The starting design is a 78-residue helical minibinder that lays its second and third helices against a YlbF family regulator from Clostridia, covering a largely hydrophobic helical surface dotted with charged and polar side chains.

Target sequence: MHNVFAKTRELADAIMQSEIYHQMRAAEEKAMKNPEASAILGEYMEAKGAVEMLLQSGDPDPAALKELSEKMDNCQERLQLIDEIVQLTQTREAFGNLIGQINQLLRFIVSGQVDDGGCGGSCDSCGSCDSCGGCSH

Starting binder sequence: DKKLELFLYIKLYFYKKFKKKKNYFLLLFFEEMAERFEENFEDLEELVEENGGGEAGEEIAEAYMFLFFLLFEAMAEQ

Predicted structure:
Amino acid sequence: MHNVFAKTRELADAIMQSEIYHQMRAAEEKAMKNPEASAILGEYMEAKGAVEMLLQSGDPDPAALKELSEKMDNCQERLQLIDEIVQLTQTREAFGNLIGQINQLLRFIVSGQVDDGGCGGSCDSCGSCDSCGGCSH
Amino acid sequence: DKKLELFLYIKLYFYKKFKKKKNYFLLLFFEEMAERFEENFEDLEELVEENGGGEAGEEIAEAYMFLFFLLFEAMAEQ
């Protein structure tokens, strides 16, 4: 337990020193400084808050929920027209992929098997390796 | 199951923290990532049970939850 926490902290530090993490944080700062993006996100958050309040009321009006959901969709569409938001989305996808790779490694350690998404050894020069005894295809 | 309860407390801790900040970009990212981490944690715990459990498997599942905490704590400090 004690050693596992220390090594996990080292892993977190390595992630936070990575180019992927830095690019994501830089893209976030640029998006925050874009006044159009910030304004649209503010509209989105207001609609989202209204949905949350409506759901807490116990008997939410479906027409009101639909209208607020359409506002949220409209905000999302407008955000994706902004270059800084597109860049932020791409860097967040890269970060998510890094976390996914770590999760797959942990699953391998628990199960003792290699995930298909991370396996490249037996297919390096053959391409399709379902029957390596038949690589003469 | 007590680890899943701890995960929920961590999610609420960061949700409250990010909601008070003006950084709504980070709040929305946190909500998405928290859901993915929870799903992956539940899948990992199930895999640990399927492979006979044990101290090493439980430690790996706990390490994953701790990683989630450390990453978002670092993001919250900025």

Binder helix 2 stretches from target M45 past F95 to V110, while helix 3 runs back along target F5, A12 and M16. All structures and outcomes here come from computation, with nothing measured in the laboratory. Each step edits the binder's parent sequence, meaning the best design so far.

What follows from Y to P at position 24, R to M at position 36 and N to Q at position 51? Y24 rests on target L41 and M45, R36 hydrogen-bonds to the backbone of target G96, and N51 touches target S111.

The step is predicted to be harmless but brings no gain, so the parent sequence stays. P24 keeps target L41, M36 finds target I99, and Q51 touches target V110 and S111. Small gains may offset small losses, and proline is probably tolerated because it sits at the start of the helix.

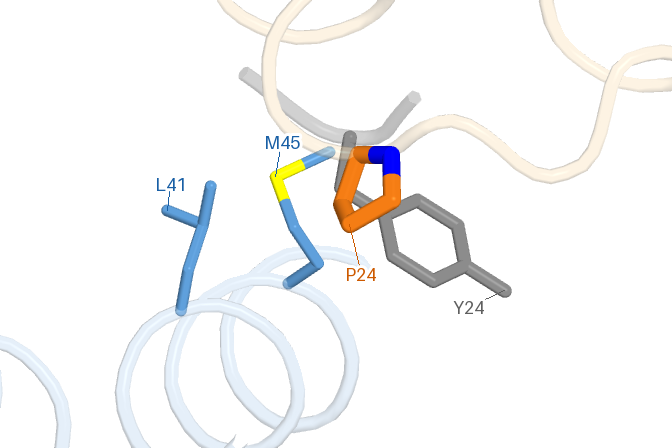
Y to P at position 24, with the old side chain in gray, the new one in orange and target L41 and M45 in blue. In every panel, a dashed line is a polar contact in that particular model; some don't hold up in repeat predictions, and the text doesn't count them.

How does the binder respond to F to I at position 29, A to K at position 63 and L to A at position 67? F29 sits against target M24, R92 and F95, A63 grazes target V4 and T8, and L67 covers target L11, A12 and I15.

Computed binding goes down sharply, and no reliable bound arrangement emerges. Shrinking hydrophobic side chains on both helices while adding a long, charged one plausibly spoils the fit.

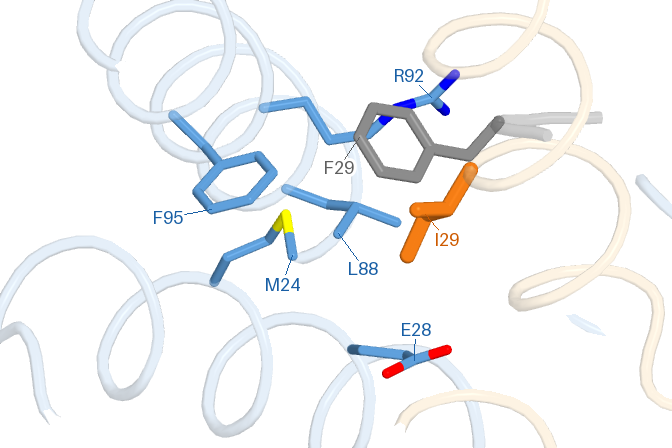
F to I at position 29, near target M24, R92 and F95.

What about L to D at position 26, I to R at position 60 and L to M at position 70? L26 brushes target E28 and R92, I60 meets target L106, I109 and V110, and L70 lies on target R9 and A12.

This variant is predicted to bind far worse. D26 forms a salt bridge with target R25 but approaches the like charge of target E28, which loses its hydrogen bond to binder N23. M70 loses target A12. R60 keeps the same neighbors, probably at the cost of placing a charge in a nonpolar patch.

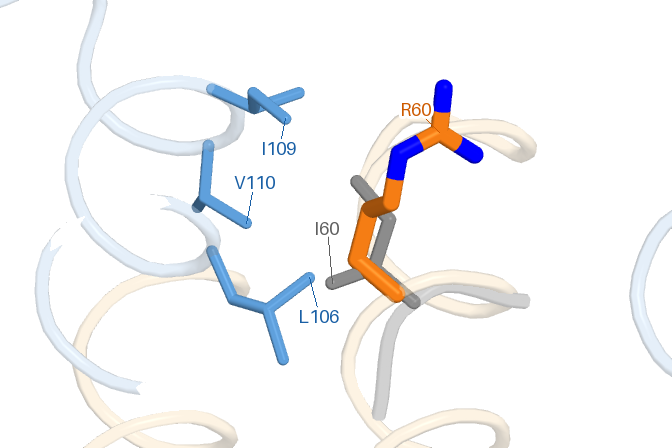
I to R at position 60, beside target L106, I109 and V110.

What comes of L to S at position 44, L to Q at position 70 and A to G at position 74? L44 contacts target R107 and V110, L70 target R9 and A12, and A74 target M16.

The step comes out far behind in the prediction. S44 and G74 hardly reach the target, and Q70 retains only target A12. Lost nonpolar contact is a likely cause, and glycine may also loosen the helix.

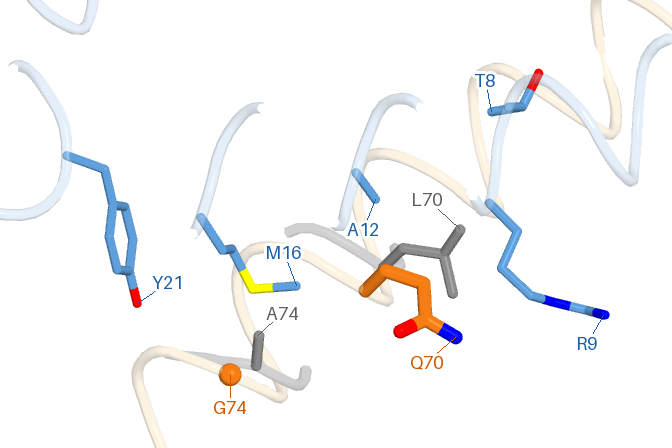
L to Q at position 70 and A to G at position 74, near target R9, A12 and M16.

Where do F to V at position 25, L to D at position 44 and L to T at position 70 lead? F25 nestles among target A31, M32, A37, L41, I85 and L88. L44 meets target R107 and V110, and L70 target R9 and A12.

The combination is computed to be strongly unfavorable, leaving the binder's placement uncertain. Valine probably underfills the pocket around position 25, though either leucine replacement could also contribute.

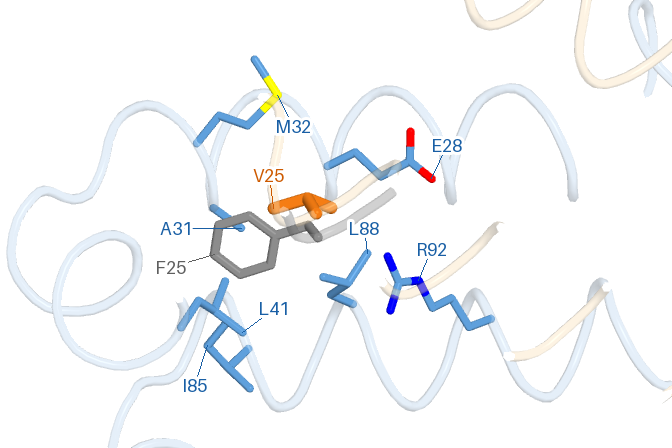
F to V at position 25, among target A31, M32, L41, I85 and L88.

What happens with R to H at position 36, N to D at position 51 and A to R at position 63? R36 bonds to the backbone of target G96, N51 touches target S111, and A63 skims target V4 and T8.

The edits are predicted to be very harmful, and there is no trustworthy complex to inspect. One possibility is that arginine needs more room than position 63 offers.

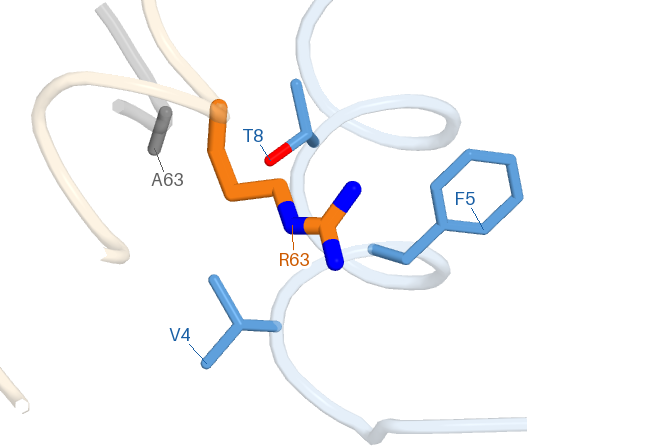
A to R at position 63, facing target V4, F5 and T8.

How do N to L at position 23, F to W at position 29 and A to V at position 63 fare? N23, in a loop, hydrogen-bonds to target E28 and touches M32. F29 meets target M24, R92 and F95, and A63 grazes target V4 and T8.

Computed binding goes down steeply. L23 makes no lasting contact, W29 keeps the old partners, and V63 presses on target T8. Binder M33 and L67 lose target F95 and L11 respectively, suggesting that added bulk displaces neighbors and compounds the loss of the hydrogen bond.

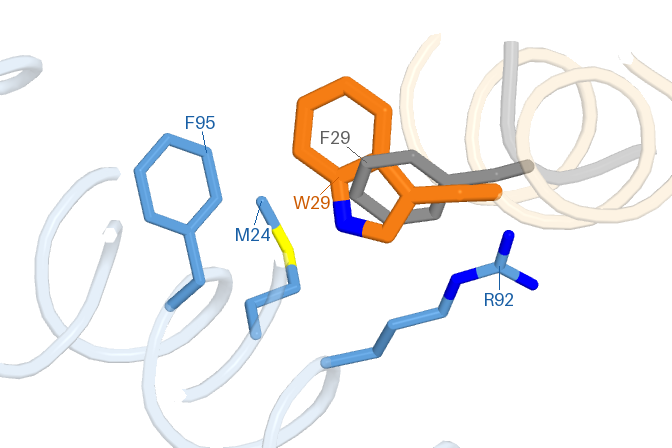
F to W at position 29, with target M24, R92 and F95.

What is the effect of D to I at position 43, N to Q at position 51 and A to I at position 76? D43 just reaches target R107, N51 rests on target S111, and A76 has no regular partner.

The step comes out ahead in the prediction and becomes the parent sequence. I43 lies against target R107, Q51 grazes target V110 and S111, and I76 stays off the interface. Binder N40 gains hydrogen bonds to target N103 and R107, and binder Y64 to target N103, although binder V48 and I60 lose some packing. Isoleucine may steady the arginine's hydrocarbon stem, but no edit can be credited alone.

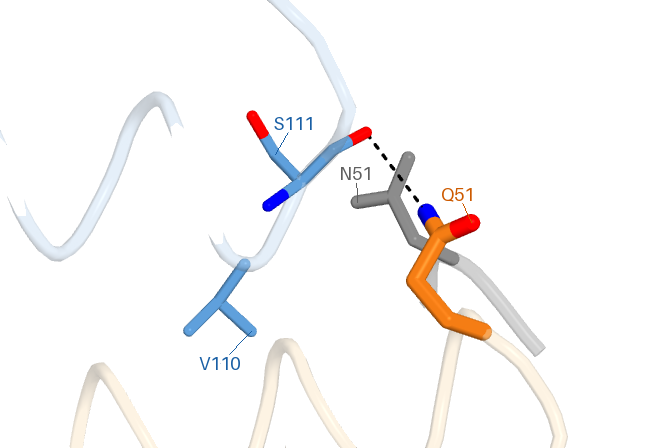
N to Q at position 51, near target V110 and S111.

What results from F to L at position 14, L to Q at position 47 and F to L at position 66? F14, in helix 1, has no steady partner on the target. L47 touches target R107 and S111, and F66 target F5 and T8.

This variant is predicted to bind better, and all its edits enter the parent sequence. L14 remains off the interface, Q47 keeps target R107, and L66 keeps target F5 and T8. These contacts do not explain the gain.

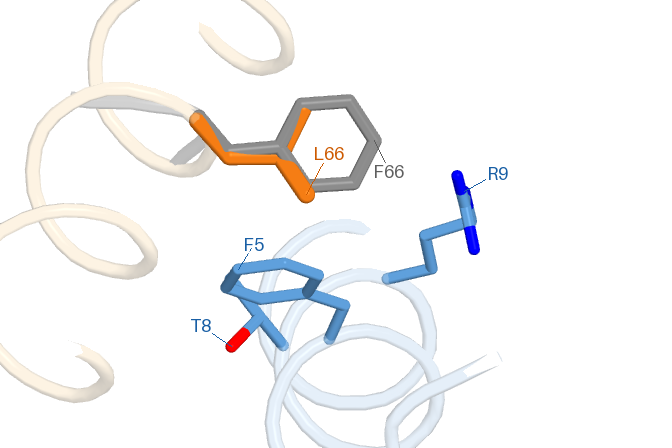
F to L at position 66, beside target F5, T8 and R9.

What do D to S at position 1, Y to R at position 9 and V to T at position 48 do? D1 and Y9 make no persistent target contact, and V48 brushes target V110.

Computed binding stays about level, and the edits are not kept. S1 and R9 of the binder remain off the interface, and T48 still only brushes target V110, so these positions probably contribute little.

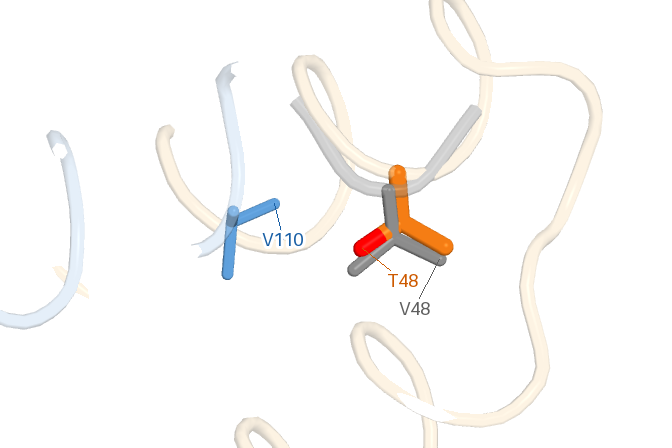
V to T at position 48, next to target V110.

How does the design take L to F at position 28, G to D at position 57 and L to Q at position 71? L28 fits against target L41, Y44, M45 and K48, G57 has no regular partner, and L71 covers target A12 and I15.

It is predicted to bind far worse, with no dependable placement. A ring may crowd position 28, and glutamine may be too polar for the surface under position 71.

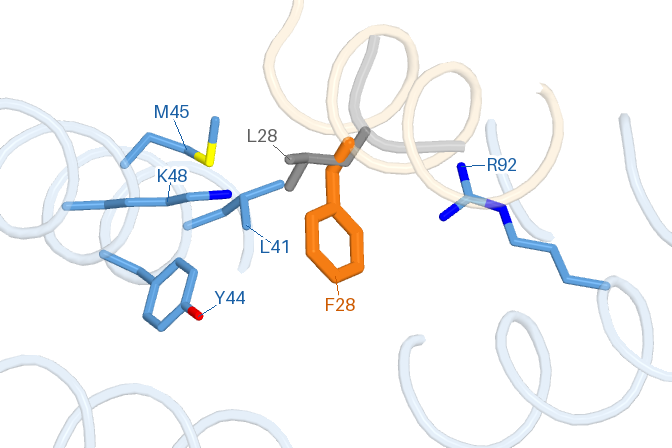
L to F at position 28, near target L41, Y44, M45 and K48.

And what of L to I at position 28, F to L at position 29 and L to F at position 71? L28 and L71 have the partners just described, and F29 meets target M24, R92 and F95.

The step comes out behind in the prediction. I28 loses target Y44 and K48, and L29 loses target F95. F71 gives up target A12, keeps I15 and reaches M16, Y21 and F95. Its wider reach may fail to repay the losses on helix 2, or may itself strain the fit.

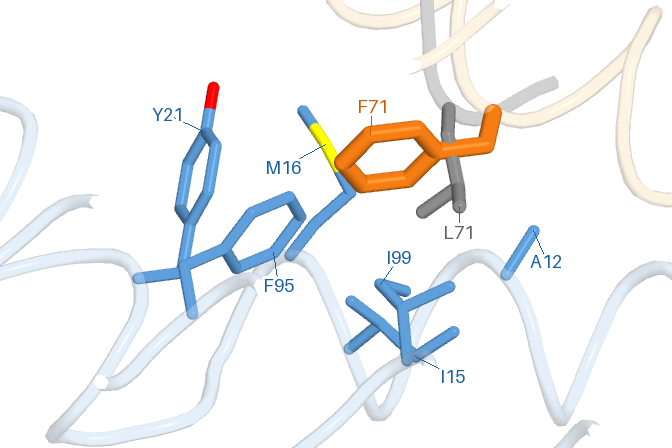
L to F at position 71, among target I15, M16, Y21 and F95.

What follows L to Q at position 44, E to D at position 59 and Y to M at position 64? L44 now contacts target L106, R107 and V110, E59 skims target V4 and F5, and Y64 hydrogen-bonds to target N103 while resting on L106.

The set is computed to be highly unfavorable. Q44 bonds to target R107 but leaves L106 and V110, and D59 loses touch. M64 touches target N103 without a hydrogen bond, and binder N40 loses its bond there too. The new polar contact seems a poor trade for all this.

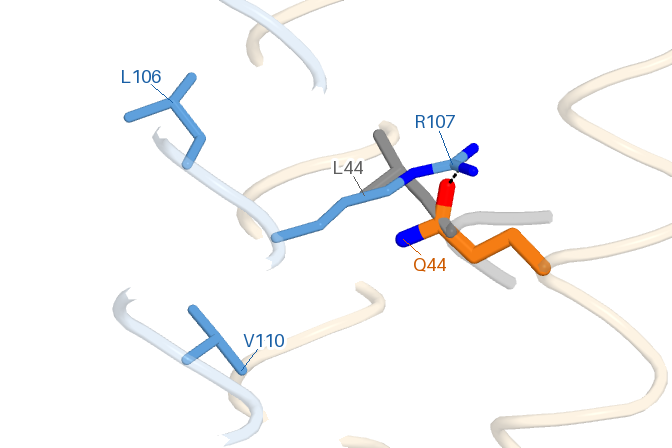
L to Q at position 44, facing target L106, R107 and V110.

What if the edits are L to A at position 27, L to A at position 44 and Y to R at position 64? L27 grazes target M45, L44 covers target L106, R107 and V110, and Y64 engages target N103 and L106.

Computed binding goes down a long way. Neither alanine holds a contact. R64 still bonds to target N103 and touches L106, but binder N40 loses its bond to target N103. Removing L44 is a plausible cause, as every step replacing it has fared badly.

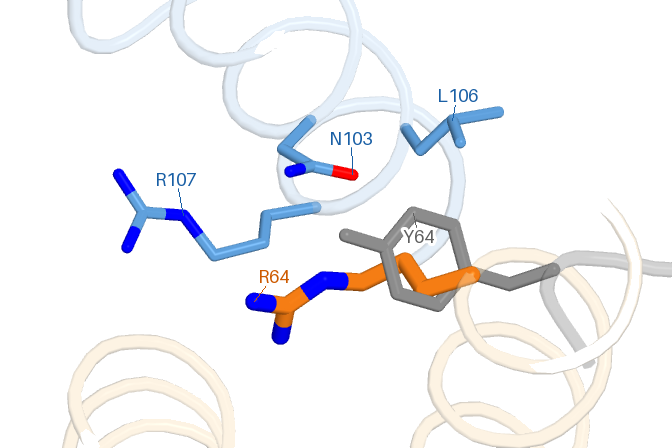
Y to R at position 64, near target N103, L106 and R107.

How do F to Y at position 29, A to S at position 63 and L to F at position 71 play out? F29 meets target M24, R92 and F95, A63 now sits on target F5 and T8, and L71 covers target A12 and I15.

They are predicted to be harmful. Y29 loses target F95, S63 only skims target V4 and T8, and F71 again reaches target M16, Y21 and F95. In both variants carrying F71, position 29 loses target F95, so the two may compete for it.

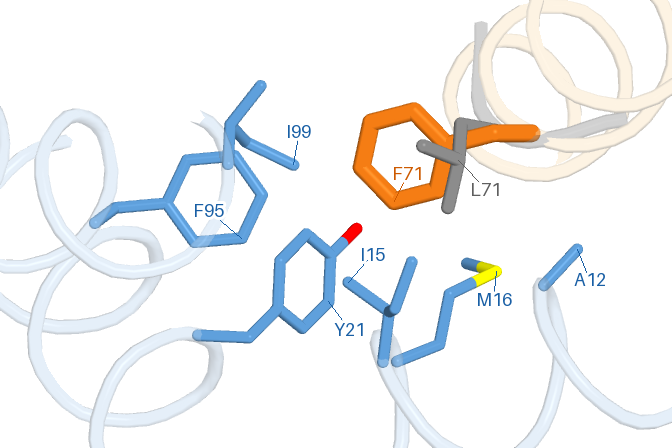
L to F at position 71, with target A12, I15, M16, Y21 and F95.

Where do R to W at position 36, L to E at position 71 and A to V at position 74 leave the design? R36 now only brushes target G96, L71 lies on target A12 and I15, and A74 on target M16.

It comes out far behind in the prediction, without a credible bound structure. Burying glutamate against nonpolar residues is a likely penalty, though the bulkier tryptophan and valine may add to it.

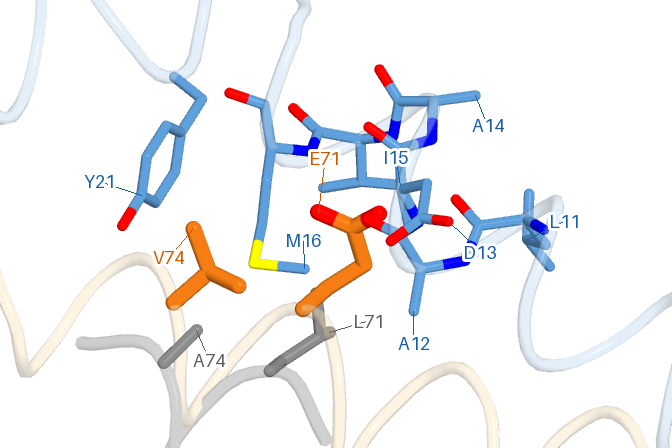
L to E at position 71 and A to V at position 74, overlaid on the parent's pose near target A12, I15 and M16.

What happens with F to E at position 29, V to Y at position 48 and L to I at position 66? F29 contacts target M24, R92 and F95, V48 grazes target V110, and L66 rests on target F5 and T8.

The variant is predicted to bind much worse. E29 loses target F95 and sits near the negative charge of target E28, while Y48 and I66 keep the old contacts. Repulsion and lost aromatic packing are the likeliest reasons.

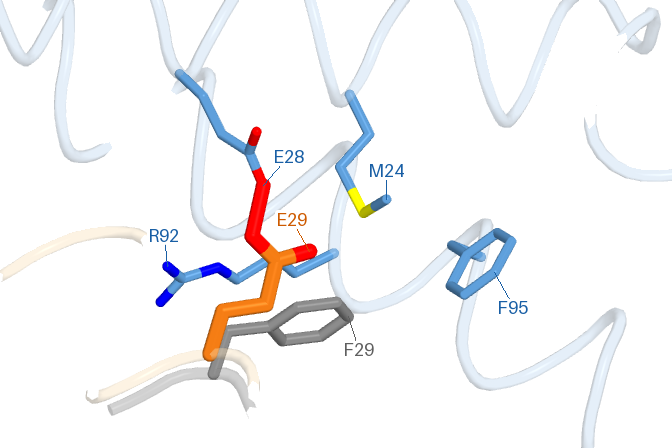
F to E at position 29, beside target M24, E28, R92 and F95.

The best design overall carries L14, I43, Q47, Q51, L66 and I76. It is predicted to bind better than the start, with a confidently modelled interface.

Final binder sequence: DKKLELFLYIKLYLYKKFKKKKNYFLLLFFEEMAERFEENFEILEEQVEEQGGGEAGEEIAEAYMLLFFLLFEAMIEQ

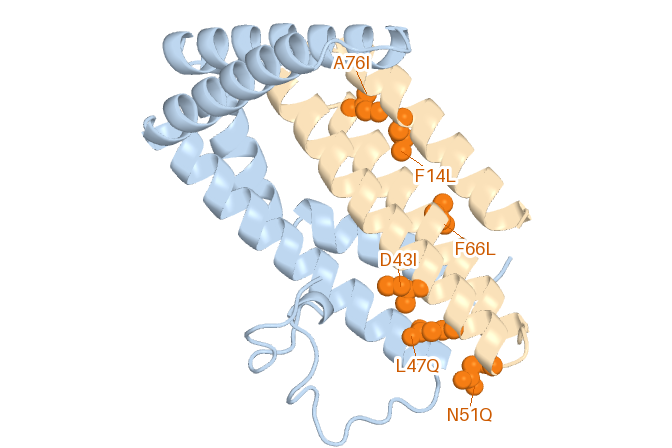
The final complex, with the target in pale blue, the binder in pale orange and side chains that differ from the start as orange spheres.

The predictions favor a closely fitted hydrophobic face across both binding helices, although grouped edits make each position's role an inference. On helix 2, they favor phenylalanine at 25 in the pocket by target L41 and L88, leucine at 28 against target Y44 and M45, phenylalanine at 29 against target F95, and leucine at 44 against target L106 and V110. On helix 3, they favor isoleucine at 60 near target I109, small alanines at 63 and 74, and leucines at 67, 70 and 71 around target A12. Polar groups fit where they have partners: binder N23 with target E28, and binder N40 and Y64 with target N103.

Binder positions 43, 47, 51 and 66 leave room for change. The predictions disfavor charges at 29, 60, 63 or 71, small or polar replacements for the contacting leucines at 44, 67, 70 and 71, and extra bulk at 29, 63 or 71, even when it reaches more of the target.